# Reading the interface of a minibinder against 6-carboxy-5,6,7,8-tetrahydropterin synthase

The starting design is a 66-residue minibinder that lays its second helix against bacterial 6-carboxy-5,6,7,8-tetrahydropterin synthase.

Target sequence: MKQYISRRVEIDLGHRVMDERFKCYSIHGHRASVHMTFEFSNQSEIGYCIDFKEIKRVGAQWIDDKFDHGFAANPKDKFVIEACQKTNSKYYLMSLNGKDNYCNPTAENISREIFLALEILFEDYPGLKIHRLRFYETPNCWIDTEVSSILPAERENFLSVRGEEVRQYAKEKGRLEYDIRKVK

Starting design: GKLSYDGGDDAESALAFFEEAAENPDEVSEKDFLILQILFFKYQGEFSEEDRKRFRDFLRELERRQ

This is the structural model for those sequences.
Amino acid sequence: MKQYISRRVEIDLGHRVMDERFKCYSIHGHRASVHMTFEFSNQSEIGYCIDFKEIKRVGAQWIDDKFDHGFAANPKDKFVIEACQKTNSKYYLMSLNGKDNYCNPTAENISREIFLALEILFEDYPGLKIHRLRFYETPNCWIDTEVSSILPAERENFLSVRGEEVRQYAKEKGRLEYDIRKVK
Amino acid sequence: GKLSYDGGDDAESALAFFEEAAENPDEVSEKDFLILQILFFKYQGEFSEEDRKRFRDFLRELERRQ
């Protein structure tokens, strides 16, 4: 029987969607909640999910480092990128090149972006797999992303643009004292 | 345009730029508008309730002019 463990991360995020019908489009800023749900199979001798602290240390920290108190931007949105640079603001460039509008930082696209990043961050964790990413645009409105939400071409494009960066982040975090099976 | 955001990384610089823009609304370029929106997002928690309300209203007015 499958078991699931969840962790919430709250971020303050600004984002703007490019729409060629409008020259200037408002930046929307709000507090968003990101819920990561993992399928797991490995428990300690006393019954804890052995990877629970790693979900925080690696997964939650990556989300925090990339999005919290920052902006998500379409890479083609030169005006927002310049404004972020002039204000010394953190920004995250969406990984698409615009083929399927993945470049626009909508809740739908951000949810897929984070899901794909979490797959890579935890690819070397046996018995642990990202199952669902829930991105709350507001307390009453959220987007769920699961494996079936990702097309192969979308996964391939994300890997091409950002895969090495995400793997390097995971490598720098390493796997620390939380591997209880080594302690025994 | 002609408005002078000094690039300061604090609420005082944000306030100063908002005050200058409010005195010269016709001088607010598209880039200035984006800068004002970013500064409001970053620093609104450090503004007084009065300033937060008037700058939010000002940003709405600038948006209508687009």

The binder's Leu34 and Ile38 cover a largely nonpolar target patch that includes Ile27, Phe71, Phe79 and Ala83. Around them, binder Gln37 and Glu63 hydrogen-bond to target Ser26, and binder Lys42 bonds to target Ser89 and the Thr87 backbone. Every structure, gain, loss and unchanged result here is computed rather than measured.

## p.Gln37His + p.Ile38Val

Binder Gln37 touches target Ser26 and Ile27, while binder Ile38 nestles among target Ile27, Phe71, Ala83, Cys84 and Thr87. What happens when they become histidine and valine?

The pair comes out behind in the prediction, so the starting design remains the running best. His37 touches target Ser26 without a hydrogen bond, and Val38 reaches only target Phe71 and Thr87. Either loss could matter, and this round cannot separate them.

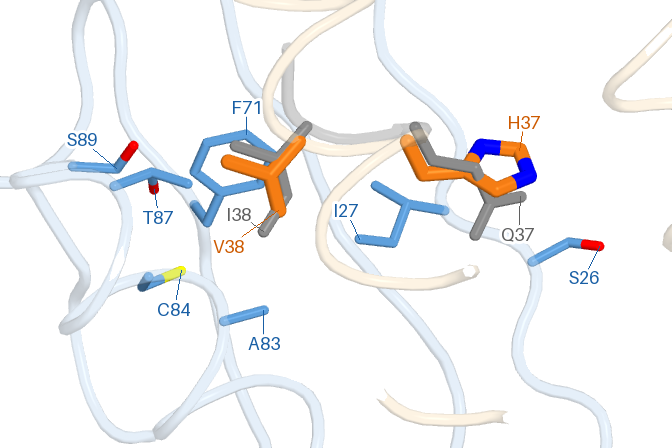
Old side chains are gray and new ones orange for p.Gln37His + p.Ile38Val, with target residues including Ser26, Ile27, Phe71 and Thr87 in blue. Dashes in these pictures mark polar contacts in a single prediction; only those that persist from model to model count as bonds in the text.

## p.Lys31Leu

Binder Lys31 lies against target Phe79 and forms a salt bridge with target Glu82. How does an uncharged leucine compare?

The substitution is predicted to be advantageous and enters the running best. Leu31 rests against Glu82, Ala83 and Lys86 on a target helix. Nonpolar packing there may be worth more than a salt bridge that competes with water.

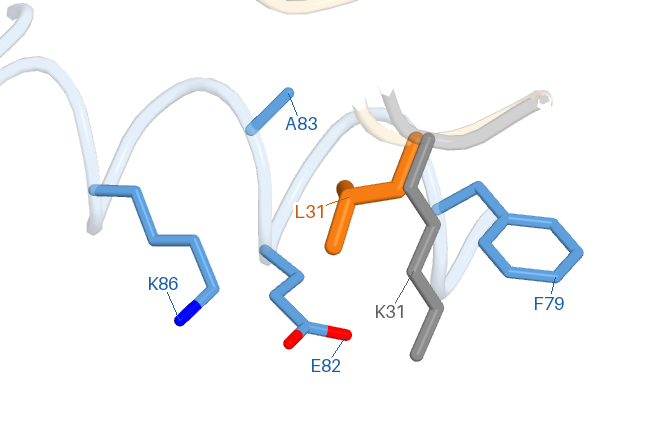
The p.Lys31Leu site is shown with target Phe79, Glu82, Ala83 and Lys86.

## p.Glu63Leu

From the binder's third helix, Glu63 hydrogen-bonds to target Ser26. Does a leucine here change anything?

The predicted effect is neutral, and Glu63 stays. Leu63 only grazes the serine, which suggests that the bond contributes little.

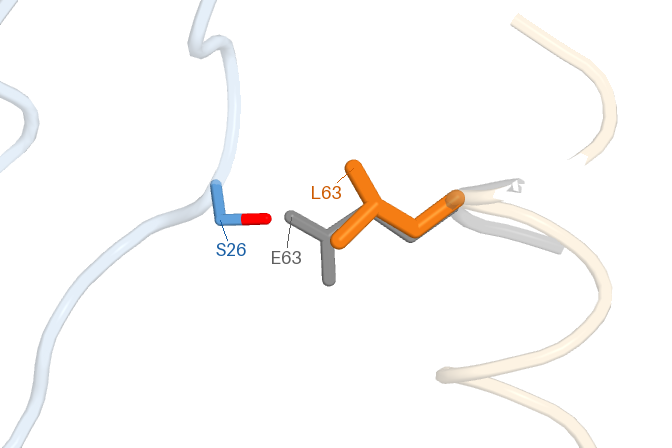
Target Ser26 appears beside p.Glu63Leu.

## p.Leu34His

Binder Leu34 fits among target Arg16, Ile27, Phe79 and Val80. How does histidine fare in that company?

It is predicted to be damaging and is dropped. His34 hydrogen-bonds to target Arg16 and still touches Phe79, but loses Ile27 and Val80. The new bond apparently fails to repay the lost hydrophobic contact.

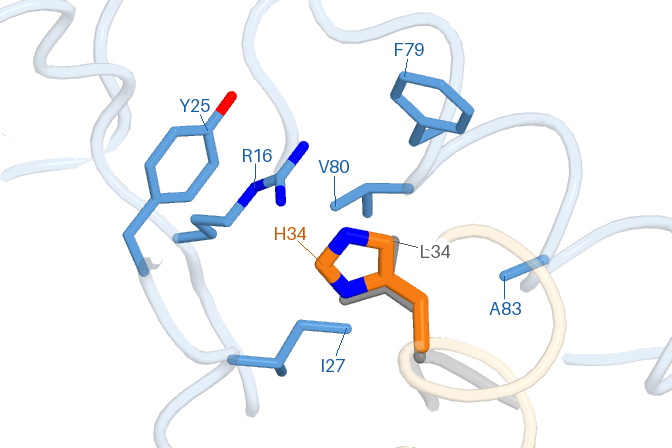
Target Arg16, Ile27, Phe79 and Val80 are drawn around p.Leu34His.

## p.Leu39Val

Binder Leu39 leans on target Thr87. What follows from shortening it to valine?

The change is predicted to be tolerated, though it is not kept. Val39 still reaches the threonine, so the extra length seems unnecessary.

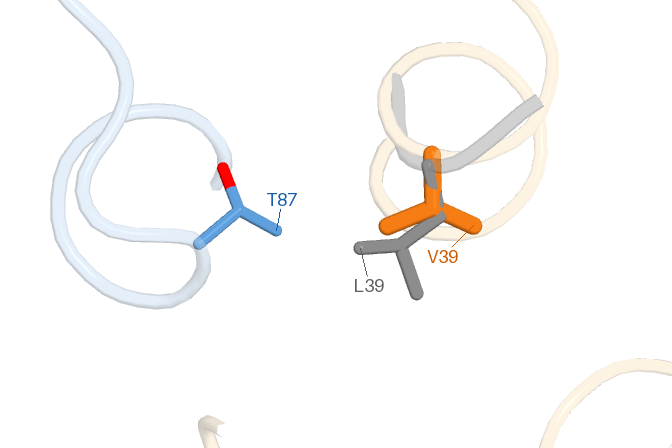
The p.Leu39Val site is shown with target Thr87.

## p.Leu31Gln

Binder Leu31 contacts target Glu82, Ala83 and Lys86. What does a polar but uncharged glutamine do here?

The predicted effect is negative, and leucine stays. Gln31 bonds to the backbone of target Phe79 and keeps Ala83, but gives up Glu82 and Lys86. Covering this helix probably matters more than bonding to it.

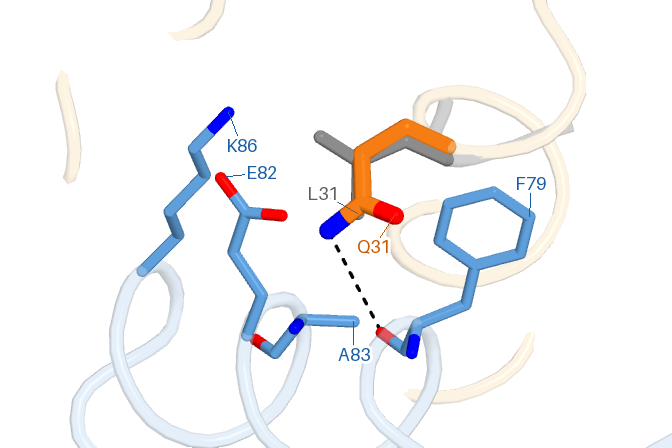
Target Phe79, Glu82, Ala83 and Lys86 accompany p.Leu31Gln.

## p.Ile38Glu

Binder Ile38 occupies the hollow formed by target Ile27, Phe71, Ala83, Cys84 and Thr87. What if glutamate takes its place?

This variant comes out far behind in the prediction and is discarded. It yields no reliable bound arrangement, so its contacts cannot be read. A likely cause is the cost of burying a charge in mostly nonpolar surroundings.

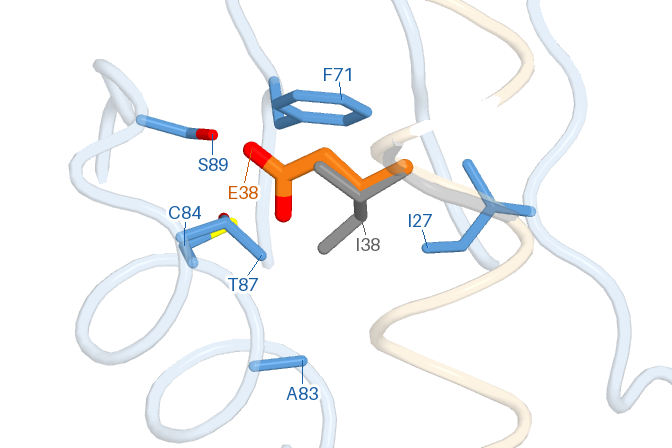
The p.Ile38Glu variant is laid onto the earlier design's pose, near target Ile27, Phe71, Ala83, Cys84 and Thr87.

## p.Leu31Glu

Binder Leu31 touches both an acid and a base on the target, Glu82 and Lys86. How does a negative charge fare between them?

Glutamate is predicted to be damaging, leaving the running best unchanged. Glu31 forms a salt bridge with target Lys86 but sits near the like-charged Glu82 and loses Ala83. Binder Ile35 also loses target Lys86. Repulsion and reduced packing plausibly outweigh the bridge.

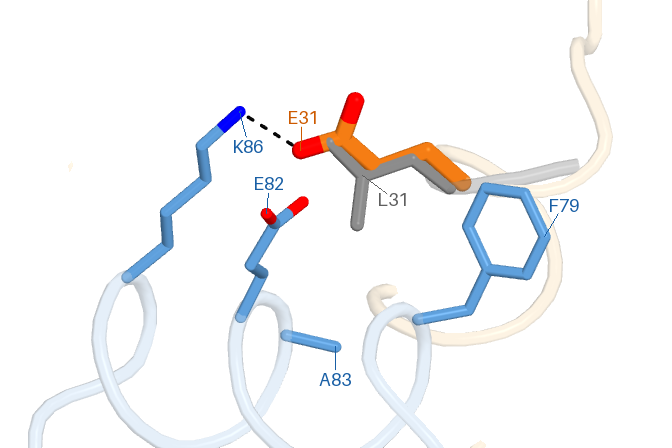
The view of p.Leu31Glu includes target Phe79, Glu82, Ala83 and Lys86.

## p.Gln37Leu

In the running best, binder Gln37 hydrogen-bonds to target Ser26 and the Ile27 backbone. What comes of exchanging it for leucine?

The two designs come out about level in the prediction, and glutamine is retained. Leu37 makes neither bond but still lies against the serine. Perhaps those bonds only just repay the cost of stripping water from the amide.

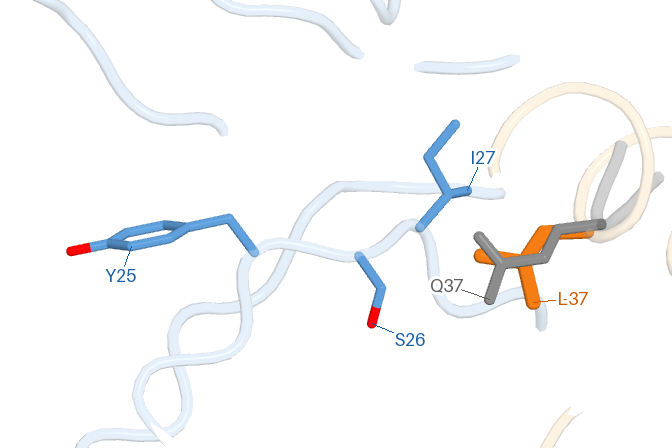
Target Tyr25, Ser26 and Ile27 are drawn with p.Gln37Leu.

## p.Gln37Arg + p.Leu39Phe

Binder Gln37 bonds to target Ser26 and Ile27, and binder Leu39 meets target Thr87. What if both side chains grow?

Together they have a negative predicted effect, and neither is kept. Arg37 retains only the bond to the target's Ile27 backbone. Phe39 still touches target Thr87, where binder Asp9 replaces binder Tyr5 as a contact. Added bulk may disturb the fit, but neither substitution can be singled out.

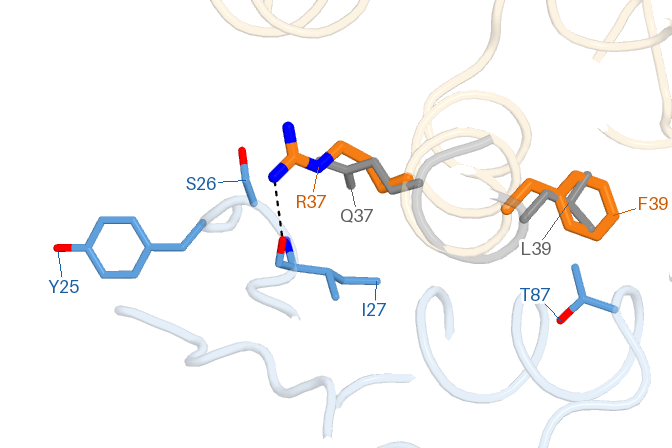
Both sites of p.Gln37Arg + p.Leu39Phe appear with target Tyr25, Ser26, Ile27 and Thr87.

## p.Leu31Tyr

Binder Leu31 spans target Glu82, Ala83 and Lys86. How does an aromatic ring compare?

Tyrosine comes out behind in the prediction and is set aside. Tyr31 touches target Glu82 and Ala83 and bonds to the Glu82 backbone, but misses Lys86. Binder Gln37 also loses its bond to target Ile27. A compact aliphatic group seems to fit this spot better.

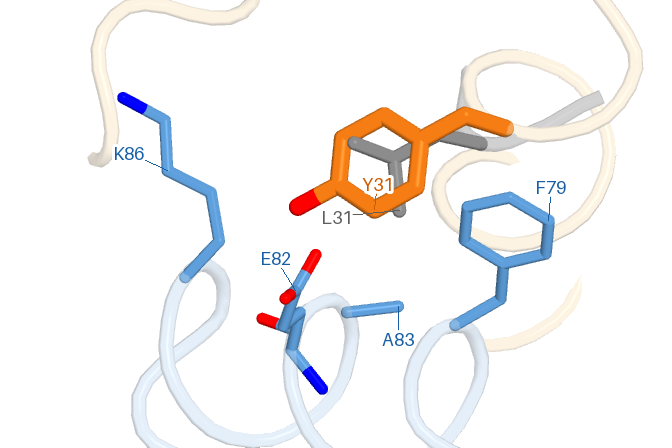
The p.Leu31Tyr site is drawn beside target Phe79, Glu82, Ala83 and Lys86.

## p.Lys42Arg

Binder Lys42 donates hydrogen bonds to target Ser89 and the Thr87 backbone. Does the choice of basic residue matter?

Arginine is predicted to be tolerated, and lysine stays. Arg42 preserves both bonds, which may explain the tie. Its added contact with target Phe71 brings no evident benefit.

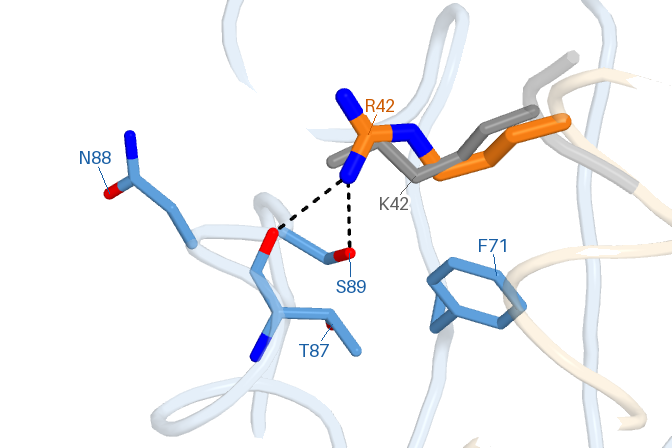
Target Phe71, Thr87, Asn88 and Ser89 are shown around p.Lys42Arg.

## p.Phe33Tyr

Binder Phe33 just brushes target Ser26. What does adding a hydroxyl do?

The prediction hardly moves, so phenylalanine remains. Tyr33 gains a hydrogen bond to the serine, but probably trades away a similar bond to water.

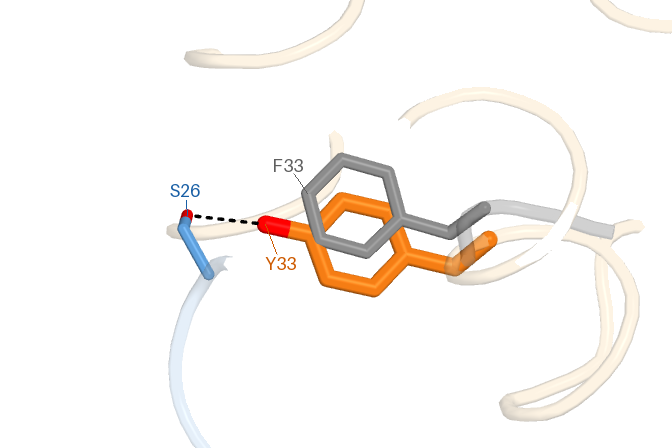
The p.Phe33Tyr site appears next to target Ser26.

## p.Phe41Met + p.Phe55Trp

Binder Phe41 contacts target Asp12, Leu13, Gly14, Gly29 and Phe71. Phe55, in the binder's third helix, has no lasting contact with the target. What happens with methionine at the first and tryptophan at the second?

The pair comes out ahead in the prediction, and both join the running best. Met41 settles against target Ile27 and Phe71, while Trp55 still makes no consistent target contact. Flexible methionine may suit the nonpolar patch, or tryptophan may support the binder's fold; the credit cannot be divided.

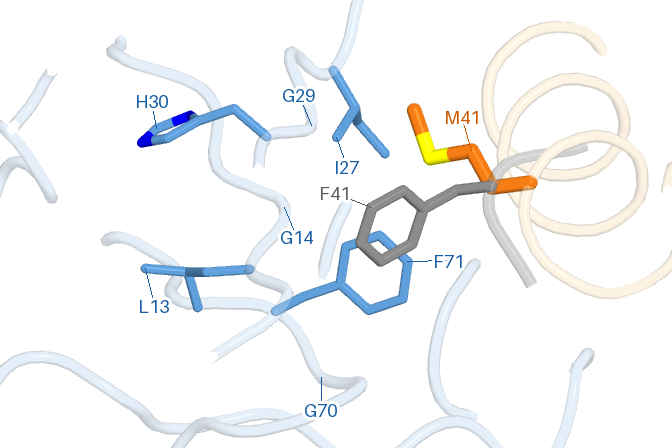
The p.Phe41Met substitution is shown with target residues including Leu13, Gly14, Ile27, Gly29 and Phe71.

## p.Tyr5Ala

From a binder loop, Tyr5 rests on target Lys86 and Thr87. What is the effect of trimming it to alanine?

The substitution is predicted to be damaging, and tyrosine stays. Ala5 scarcely reaches target Lys86, suggesting that the ring supplies useful packing outside the main helix.

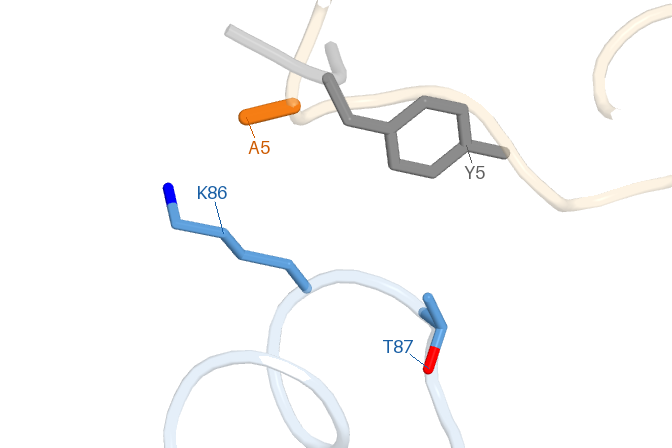
Target Lys86 and Thr87 are drawn beside p.Tyr5Ala.

## p.Ile38Val

Binder Ile38 still touches target Ile27, Phe71, Ala83, Cys84 and Thr87. How does valine, one carbon smaller, fare on its own?

Its predicted effect is negative, so isoleucine is retained. Val38 loses target Ile27, Ala83 and Cys84, and binder Lys42 trades its bond to target Ser89 for one to the Asn88 backbone. Valine probably underfills the hollow. That could also account for the first round, though the role of histidine there remains unknown.

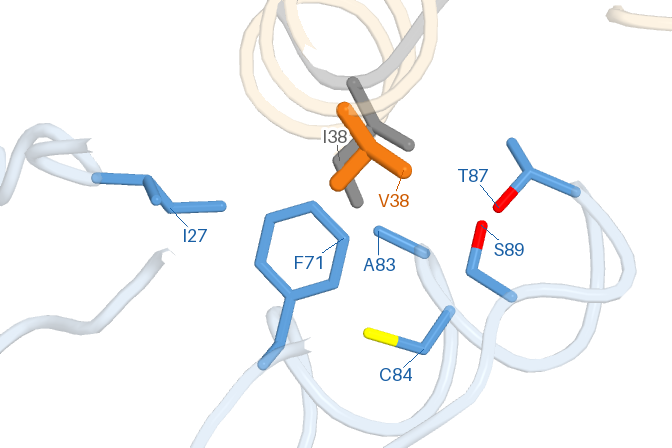
The view of p.Ile38Val includes target Ile27, Phe71, Ala83, Cys84 and Thr87.

## What this target wants from a binder

The overall best design carries p.Lys31Leu + p.Phe41Met + p.Phe55Trp and comes out far ahead of the start in the prediction, with a confidently modelled interface.

Its sequence: GKLSYDGGDDAESALAFFEEAAENPDEVSELDFLILQILFMKYQGEFSEEDRKRWRDFLRELERRQ

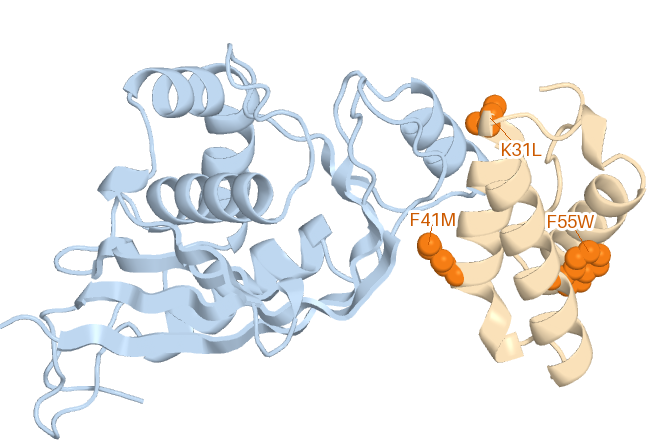
The whole final complex shows the target in pale blue and the binder in pale orange, with side chains that differ from the start as orange spheres.

The predictions favor a binder helix with well-fitted aliphatic side chains: Leu31 along the target helix from Phe79 to Lys86, Leu34 against target Ile27, Phe79 and Val80, and Ile38 filling the neighbouring hollow. They also favor keeping binder Tyr5 over target Lys86 and Thr87, and taking binder Met41 and Trp55 as a pair.

Other binder positions look more forgiving, since leucine at 37 or 63, tyrosine at 33, valine at 39 and arginine at 42 each change little. Individual hydrogen bonds to target Ser26 appear to be of minor value.

The predictions disfavor combining arginine at binder position 37 with phenylalanine at 39, trading nonpolar packing for polar bonds at 31 or 34, shrinking 5 or 38, and above all placing a negative charge at 38.